Mutating a nanobody against the HicA-like protein YcfA

Target sequence: MSPRQFPVCSGTDVVRALEKCGFEVVATRGSHCKLRQFAEDETRTVIVPLHDTLAVGTLASIVRQAGRTSERLRDLL

Starting nanobody sequence: QVQLVESGGGLVQAGGSLRLSCAASGFISSVRWMYWYRQAPGKEREWVAAINLKEPDAEYADSVKGRFTISRDNAKNTVYLQMNSLKPEDTAVYYCYVASRGAYWGQGTQVTVSA

Folding the sequences together gives this model.
Amino acid sequence: MSPRQFPVCSGTDVVRALEKCGFEVVATRGSHCKLRQFAEDETRTVIVPLHDTLAVGTLASIVRQAGRTSERLRDLL
Amino acid sequence: QVQLVESGGGLVQAGGSLRLSCAASGFISSVRWMYWYRQAPGKEREWVAAINLKEPDAEYADSVKGRFTISRDNAKNTVYLQMNSLKPEDTAVYYCYVASRGAYWGQGTQVTVSA
């Protein structure tokens, strides 16, 4: 399968996608946004840097932090 | 604290339609998103749809796209879920949800779709 370039994501794009998935912005501190999800039996916290372009490693870390929501989050990025 | 009350559930034959309502009250001025989730017997609660209360933005689970429409009436602090072309697989308790410095769930409304 030839690799396909995924769209470049900003921190703001990721915050919006997380909000759609049920995360709430609980604080913005410096250049980072903290989001929390209390849905179901779990509490998850995700920290998103508010850069114009997030590194691939940063995106991968954010997806992992989203836990069981990670599949939905990937679909929305 | 936020209170959510769902209504509009019921029994319907496959192919039919229902409209769910979720009325929100309490401290809601900072709430930006409202959500519908559902839980079928023996399954985990699953995300169905989300709507932004400040901007024209909504999102749907793949399993309901094209069949369900989420909408809002901000004057009534109410969100709706129009469910068309219902299938037996849509049978579940439907919950309204808000995240506002904590999780707030409604009591749920039962939707049953018979073959």

The target was YcfA from the Terrabacteria group, a predicted RNA-binding protein of the HicA-like mRNA interferase family. The site centred on its helical residues R16, E19 and K20, continued through G22 in a loop to E24 on a strand, and took in the loop around F38 and A39. Target R68, R72, D75 and L76 made up another part of it. Numbering runs sequentially along each chain, with no antibody scheme. All structures and binding changes here were predicted by a computational model, and none was observed in an experiment.

In the starting nanobody, CDR2 offered the acidic E55, D57 and E59 to the target's basic R16 and K20. CDR1 lay over target E19 through G22, CDR3 met target E24 and F38, and the framework reached target R68 and R72. Each round mutated the parent, meaning the best design so far, and a higher rank means better predicted binding. Mutations always refer to the nanobody.

Round 1 tried E59K in CDR2, which ranked far lower than the parent. E59 had formed a salt bridge with target K20 while resting against that lysine and target L76. The mutant could not be placed reliably on the target, so its contacts were unknown. Reversing the charge probably turned attraction to K20 into repulsion.

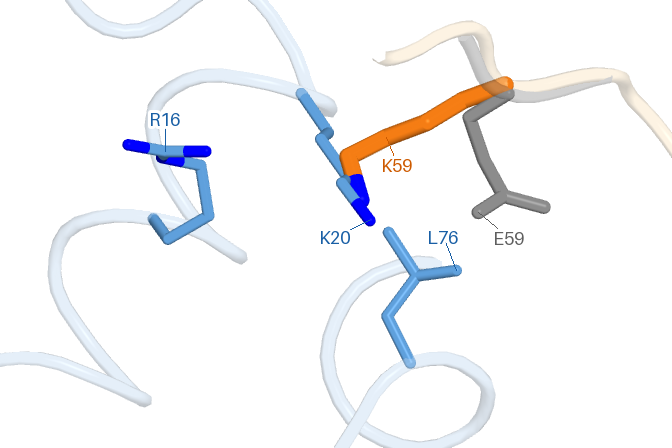
E59K overlaid on the parent's pose near target R16, K20 and L76, with the old side chain in gray, the new one in orange and target residues in blue. The close-ups each come from a single predicted structure, whose polar contacts are dashed; a bond that most other predictions lack is treated as absent in the text.

Round 2 made Y97W in CDR3, and the rank fell sharply. The tyrosine had only grazed target G22 and F38, and with tryptophan the model found no convincing binding mode. The larger ring may not have fitted, although such light contacts did little to explain so large a loss.

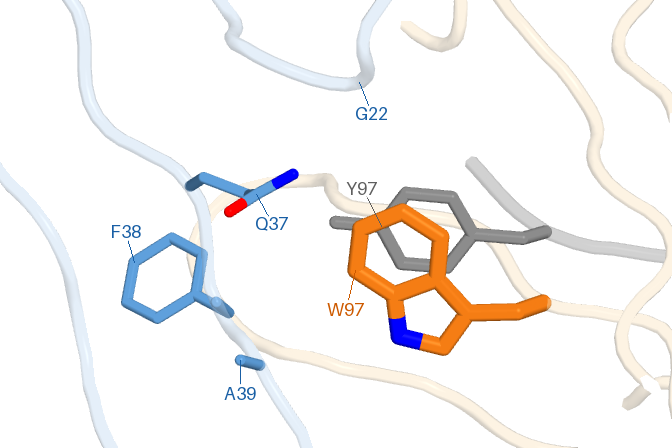
Y97W beside target G22, Q37, F38 and A39.

Round 3 combined A50T, D57T, Y97R and G102E, and ranked far below the parent. In CDR2, A50 had sat against target K20, and D57 had paired with the charges of target R16 and K20. In CDR3, Y97 had brushed target G22 and F38, and G102 target E24 and F38. No dependable complex emerged. Losing the aspartate's charge was a plausible cause, but the blame could not be assigned to any one mutation.

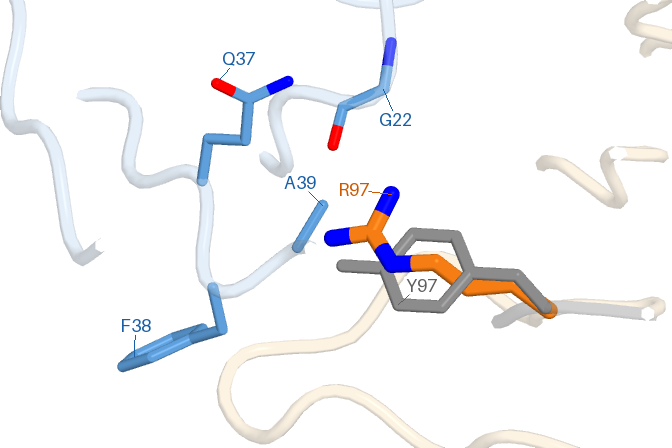
Y97R overlaid on the parent's pose, with target G22, Q37, F38 and A39.

In round 4, Y35L in CDR1 ranked lower. Y35 had hydrogen bonded to the backbone of target E19 and lain against target G22, whereas the mutant's placement was uncertain. A glycine leaves the neighbouring backbone accessible to a flat ring with a hydroxyl. Leucine is shorter and has no polar group, which likely made it a poorer partner.

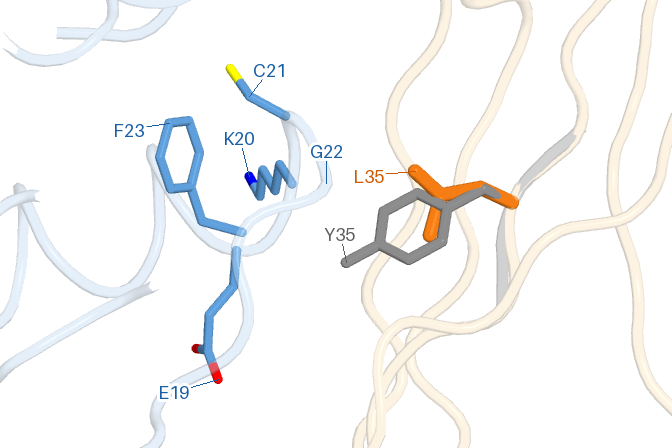
Y35L superimposed on the parent's pose, next to target E19 through F23.

Round 5 introduced D57G and ranked much lower, with no trustworthy arrangement of the two proteins. Glycine removed the carboxylate that had bridged target R16 and K20. These residues lie about one helical turn apart, so a well-placed acid can serve both. Losing that pairing, perhaps along with added loop flexibility, probably caused the drop.

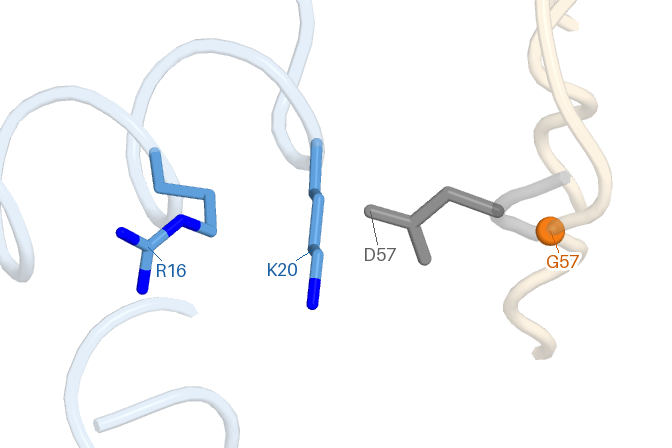
D57G with target R16 and K20.

With G102M in round 6, the design ranked below the parent. This CDR3 glycine had made only glancing contact with target E24 and F38, and the methionine version could not be positioned with confidence. The loop may have needed glycine's backbone freedom, or lacked room for a side chain.

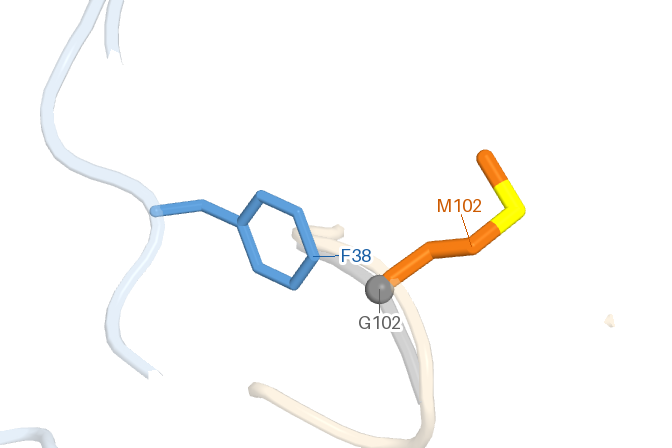
G102M next to target F38.

Round 7 brought together R32G, D57N, Y97F and S100N, and the result ranked far lower. R32 in CDR1 had formed a salt bridge with target E19, though it also sat near the like charge of target R16. D57N neutralised the partner of target R16 and K20, Y97F removed a hydroxyl from a ring near target G22 and F38, and S100N changed a residue that skimmed target E24. The new complex was too uncertain to read. The outcome fitted a need for charge at position 57 without isolating it.

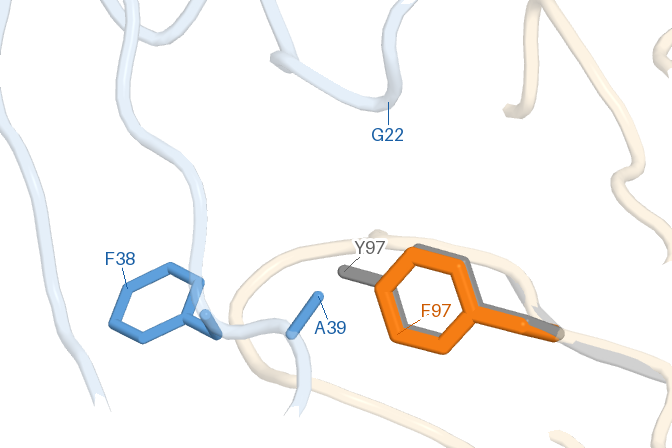
Y97F placed on the parent's pose, near target G22, F38 and A39.

Round 8 tested E59P, A99L, S100G and G102T, which together ranked much lower. The parent's E59 had engaged target K20 and L76, A99 had rested on target E24, and S100 and G102 had been at the fringe of the interface. The model settled on no clear binding mode. Proline removed an acid and constrained the backbone while CDR3 changed in both bulk and flexibility, so several causes were possible.

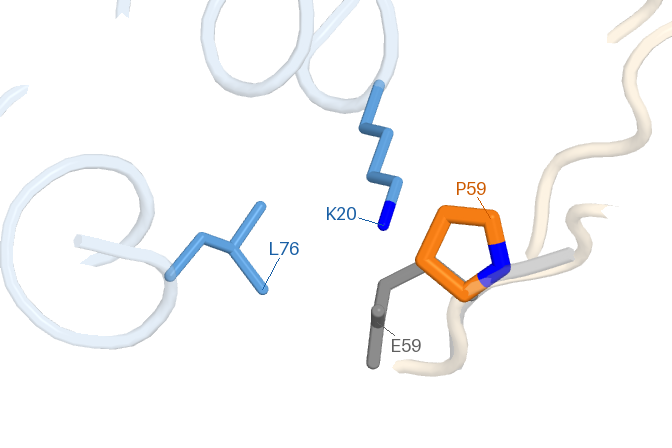
E59P overlaid on the parent's pose, with target K20 and L76.

A50R, in round 9, ranked far below the parent. The small alanine had fitted against target K20, and the arginine variant gave no reliable complex. A long, positive side chain probably both crowded and repelled that lysine.

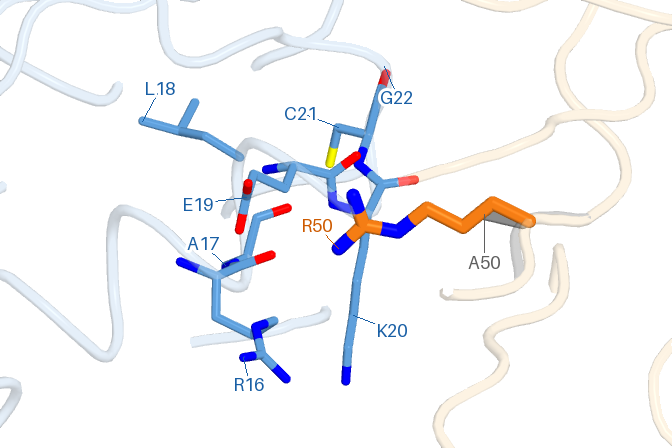
A50R superimposed on the parent's pose, beside target R16 through G22.

Round 10 made A58T in CDR2, and it ranked higher. A58 had no lasting contact with the target, and T58 only just reached target K20, so the contacts hardly explained the gain. Threonine favors an extended backbone and may have steadied the flanking acids, D57 and E59. This design became the parent.

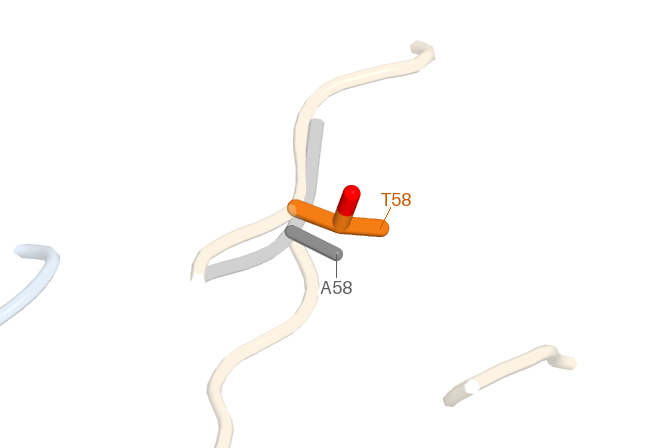
A58T, with no target residue near enough to be drawn.

Round 11 added G102D to the new parent and ranked far lower. Where glycine had lightly met target E24 and F38, aspartate left the binding mode unresolved. As with methionine, a side chain may have been hard to accommodate, and a negative charge near E24 could have added to the cost.

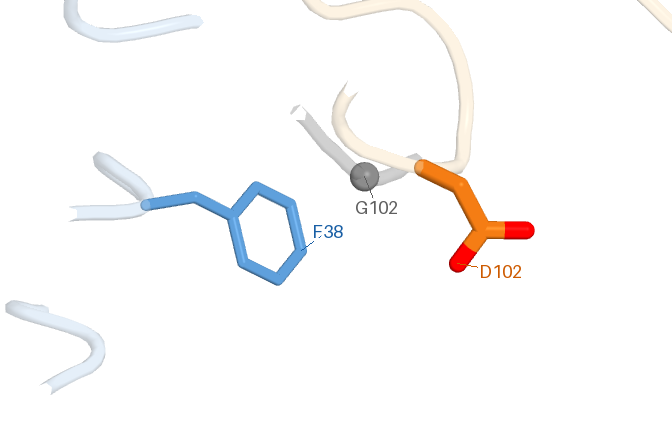
G102D beside target F38.

In round 12, Y97I dropped the design far down the ranking. I97 sat against target F38 more fully than the tyrosine had, but the faint contact with target G22 was gone, and binder A50 lost its contact with target K20. The branched side chain may have shifted how the nanobody sat. A closer hydrophobic contact in one place did not ensure a better interface overall.

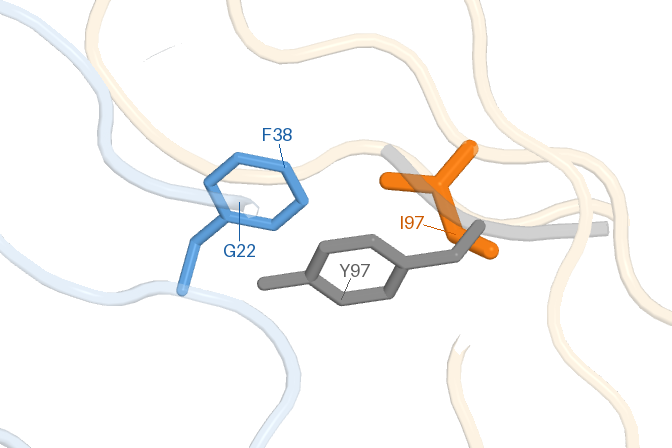
Y97I with target G22 and F38.

Round 13 tried R101G in CDR3, which ranked above the parent. R101 had hydrogen bonded to target E24 through its own backbone, and glycine kept that bond. The arginine's bond to the backbone of target V26, present at the start, was already missing from this parent. The side chain therefore seemed dispensable, and glycine may have eased the loop's conformation, though the contacts showed no reason for a gain. R101G was carried forward with A58T.

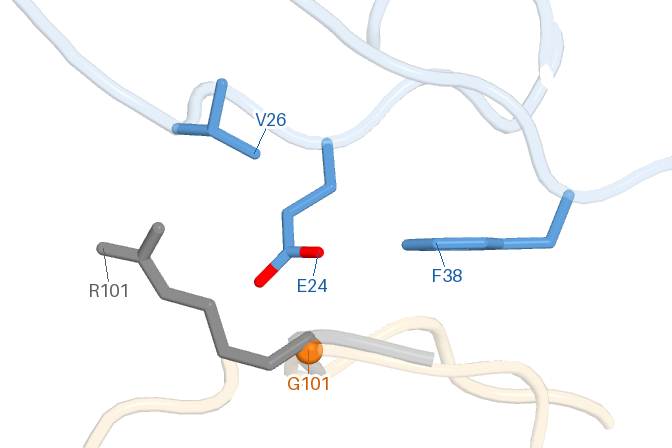
R101G near target E24, V26 and F38.

Round 14 substituted A99P, and the variant ranked much lower. In this parent A99 lay against target E24 and F38. Proline retained only E24, and binder W33 lost a hydrogen bond to target E19. Its rigid ring may have bent CDR3 away from a favorable shape.

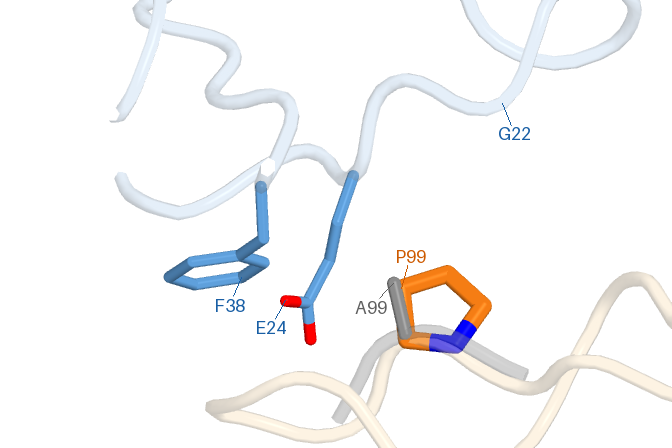
A99P with target G22, E24 and F38.

N52S in round 15 left the rank essentially unchanged. The CDR2 asparagine had only brushed target R16, and serine made no persistent contact, which suggested that this position contributed little. The parent kept N52.

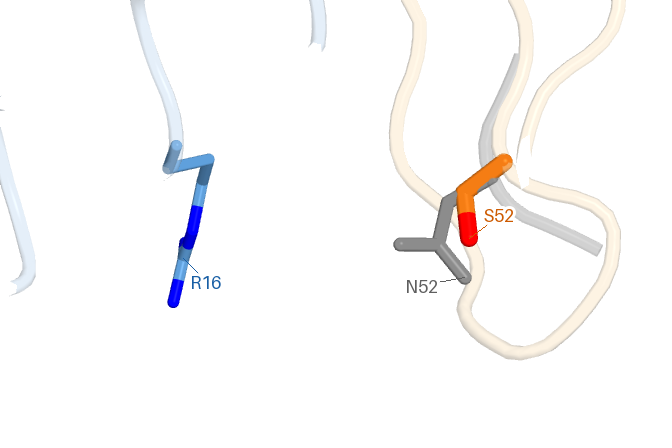
N52S near target R16.

Round 16 made D57L and ranked far lower. Leucine is close to aspartate in shape but cannot form its salt bridges with target R16 and K20, and the mutant had no credible placement. Together with D57G, this pointed to the lost carboxylate more than to loop flexibility.

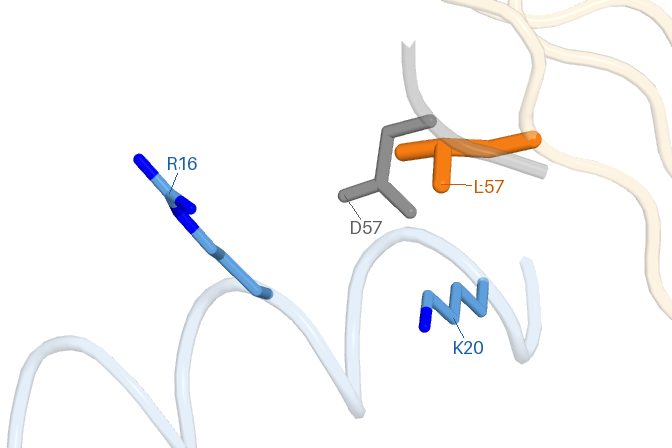
D57L beside target R16 and K20.

Round 17 combined S30G, N52S, A99P and G101R, and came out far lower in the ranking. S30 in CDR1 had no stable target contact, N52 grazed target R16, A99 met target E24 and F38, and the G101 backbone bonded to E24. The mutant's contacts could not be established. A99P was the likeliest cause given its result alone, and G101R also reversed an earlier gain.

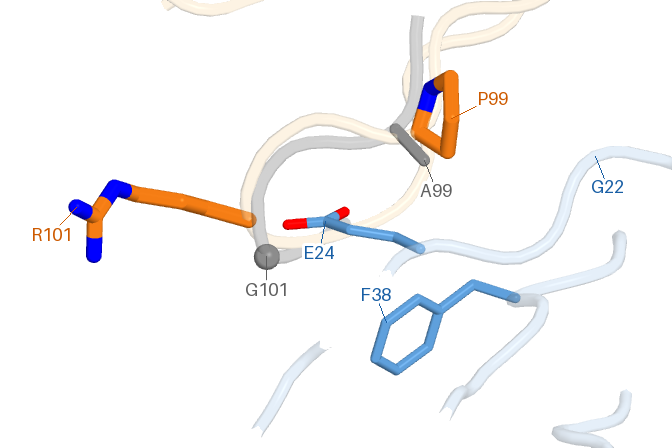
A99P and G101R with target G22, E24 and F38.

In round 18, A103I ranked much lower than the parent. This CDR3 alanine had been in slight contact with target F38, and the isoleucine variant could not be modelled in a dependable position. A larger hydrophobic group can suit a phenylalanine, but here there was probably too little space for it.

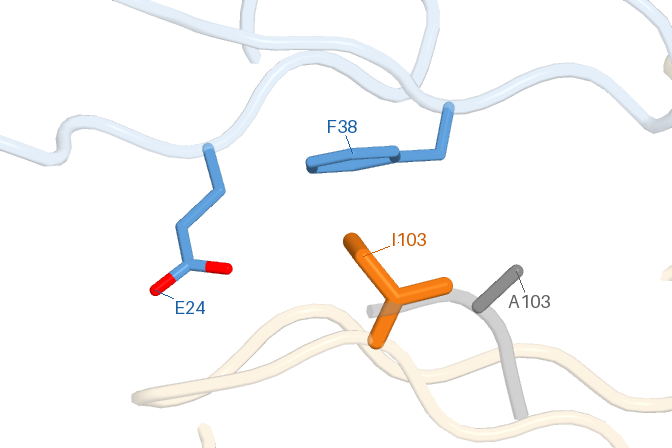
A103I near target E24 and F38.

Round 19 introduced V31I, R32K, N52S and S100K, and the set ranked higher. Position 31 stayed out of steady contact with the target. K32 only grazed target E19, giving up the arginine's salt bridge but also its unfavorable closeness to target R16. S52 lost a faint contact with R16, and K100 skimmed target E24 as serine had, with no salt bridge. Elsewhere, binder Y37 and Y97 came to rest against target A39, and Y97 hydrogen bonded to its backbone. Binder W33 lost its hydrogen bond to E19, and binder A99 its contact with target F38. Less repulsion and a closer fit at A39 may have outweighed those losses, but no single mutation could be credited, and N52S alone had been neutral. All four were kept.

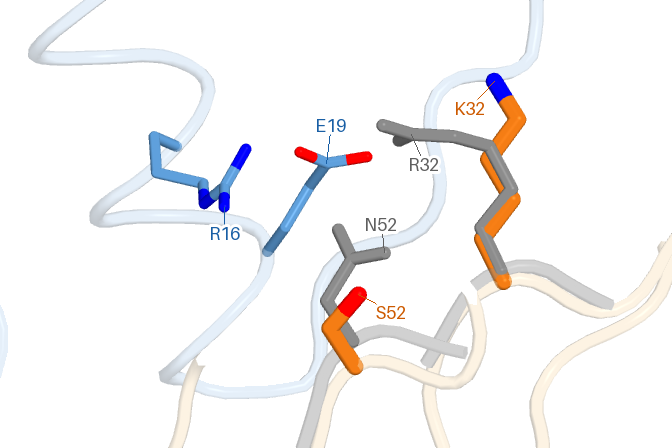
R32K and N52S with target R16 and E19.

The round 19 design was the best overall and ranked far higher than the start, with a confidently predicted interface. It carried V31I, R32K, N52S, A58T, S100K and R101G.

Final nanobody sequence: QVQLVESGGGLVQAGGSLRLSCAASGFISSIKWMYWYRQAPGKEREWVAAISLKEPDTEYADSVKGRFTISRDNAKNTVYLQMNSLKPEDTAVYYCYVAKGGAYWGQGTQVTVSA

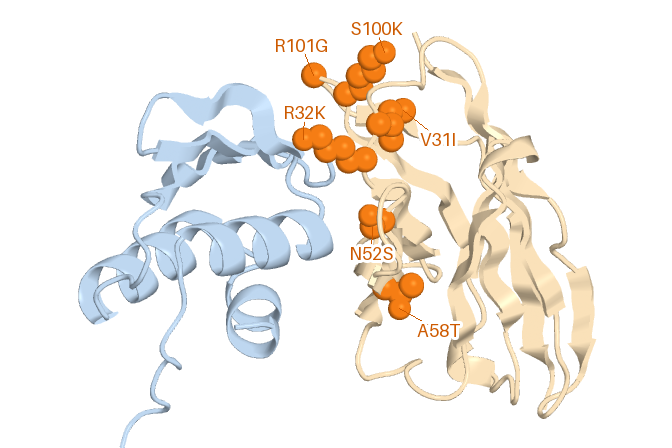
The whole final complex, with the target in pale blue, the nanobody in pale orange and side chains that differ from the start as orange spheres.

Against this target, the predictions favored an acidic CDR2 facing target R16 and K20. Binder D57 paired with both, E59 with K20 and E55 with R16, supported by a small alanine at 50 and threonine at 58. Aromatic residues covered the same stretch: binder W33 lay on the helix, while Y35 and W47 hydrogen bonded to the backbones of target E19 and K20, respectively. Binder E44 paired with target R68. The roles of W33, E44, W47 and E55 rested on modelled contacts alone, since they were never mutated.

Around target E24, F38 and A39, the predictions favored small CDR3 residues, with alanine at 99 and 103 and glycine at 101 and 102. They preferred tyrosine at 97, which joined binder Y37 and W105 against target A39. They disfavored removing the acid at binder position 57, placing a positive charge at 50 or 59, trading Y35 for leucine or Y97 for tryptophan or isoleucine, putting proline at 99, and adding bulk at 102 or 103. Several of those positions had made only light contact with the target, so a light contact was no sign that a residue was free to change.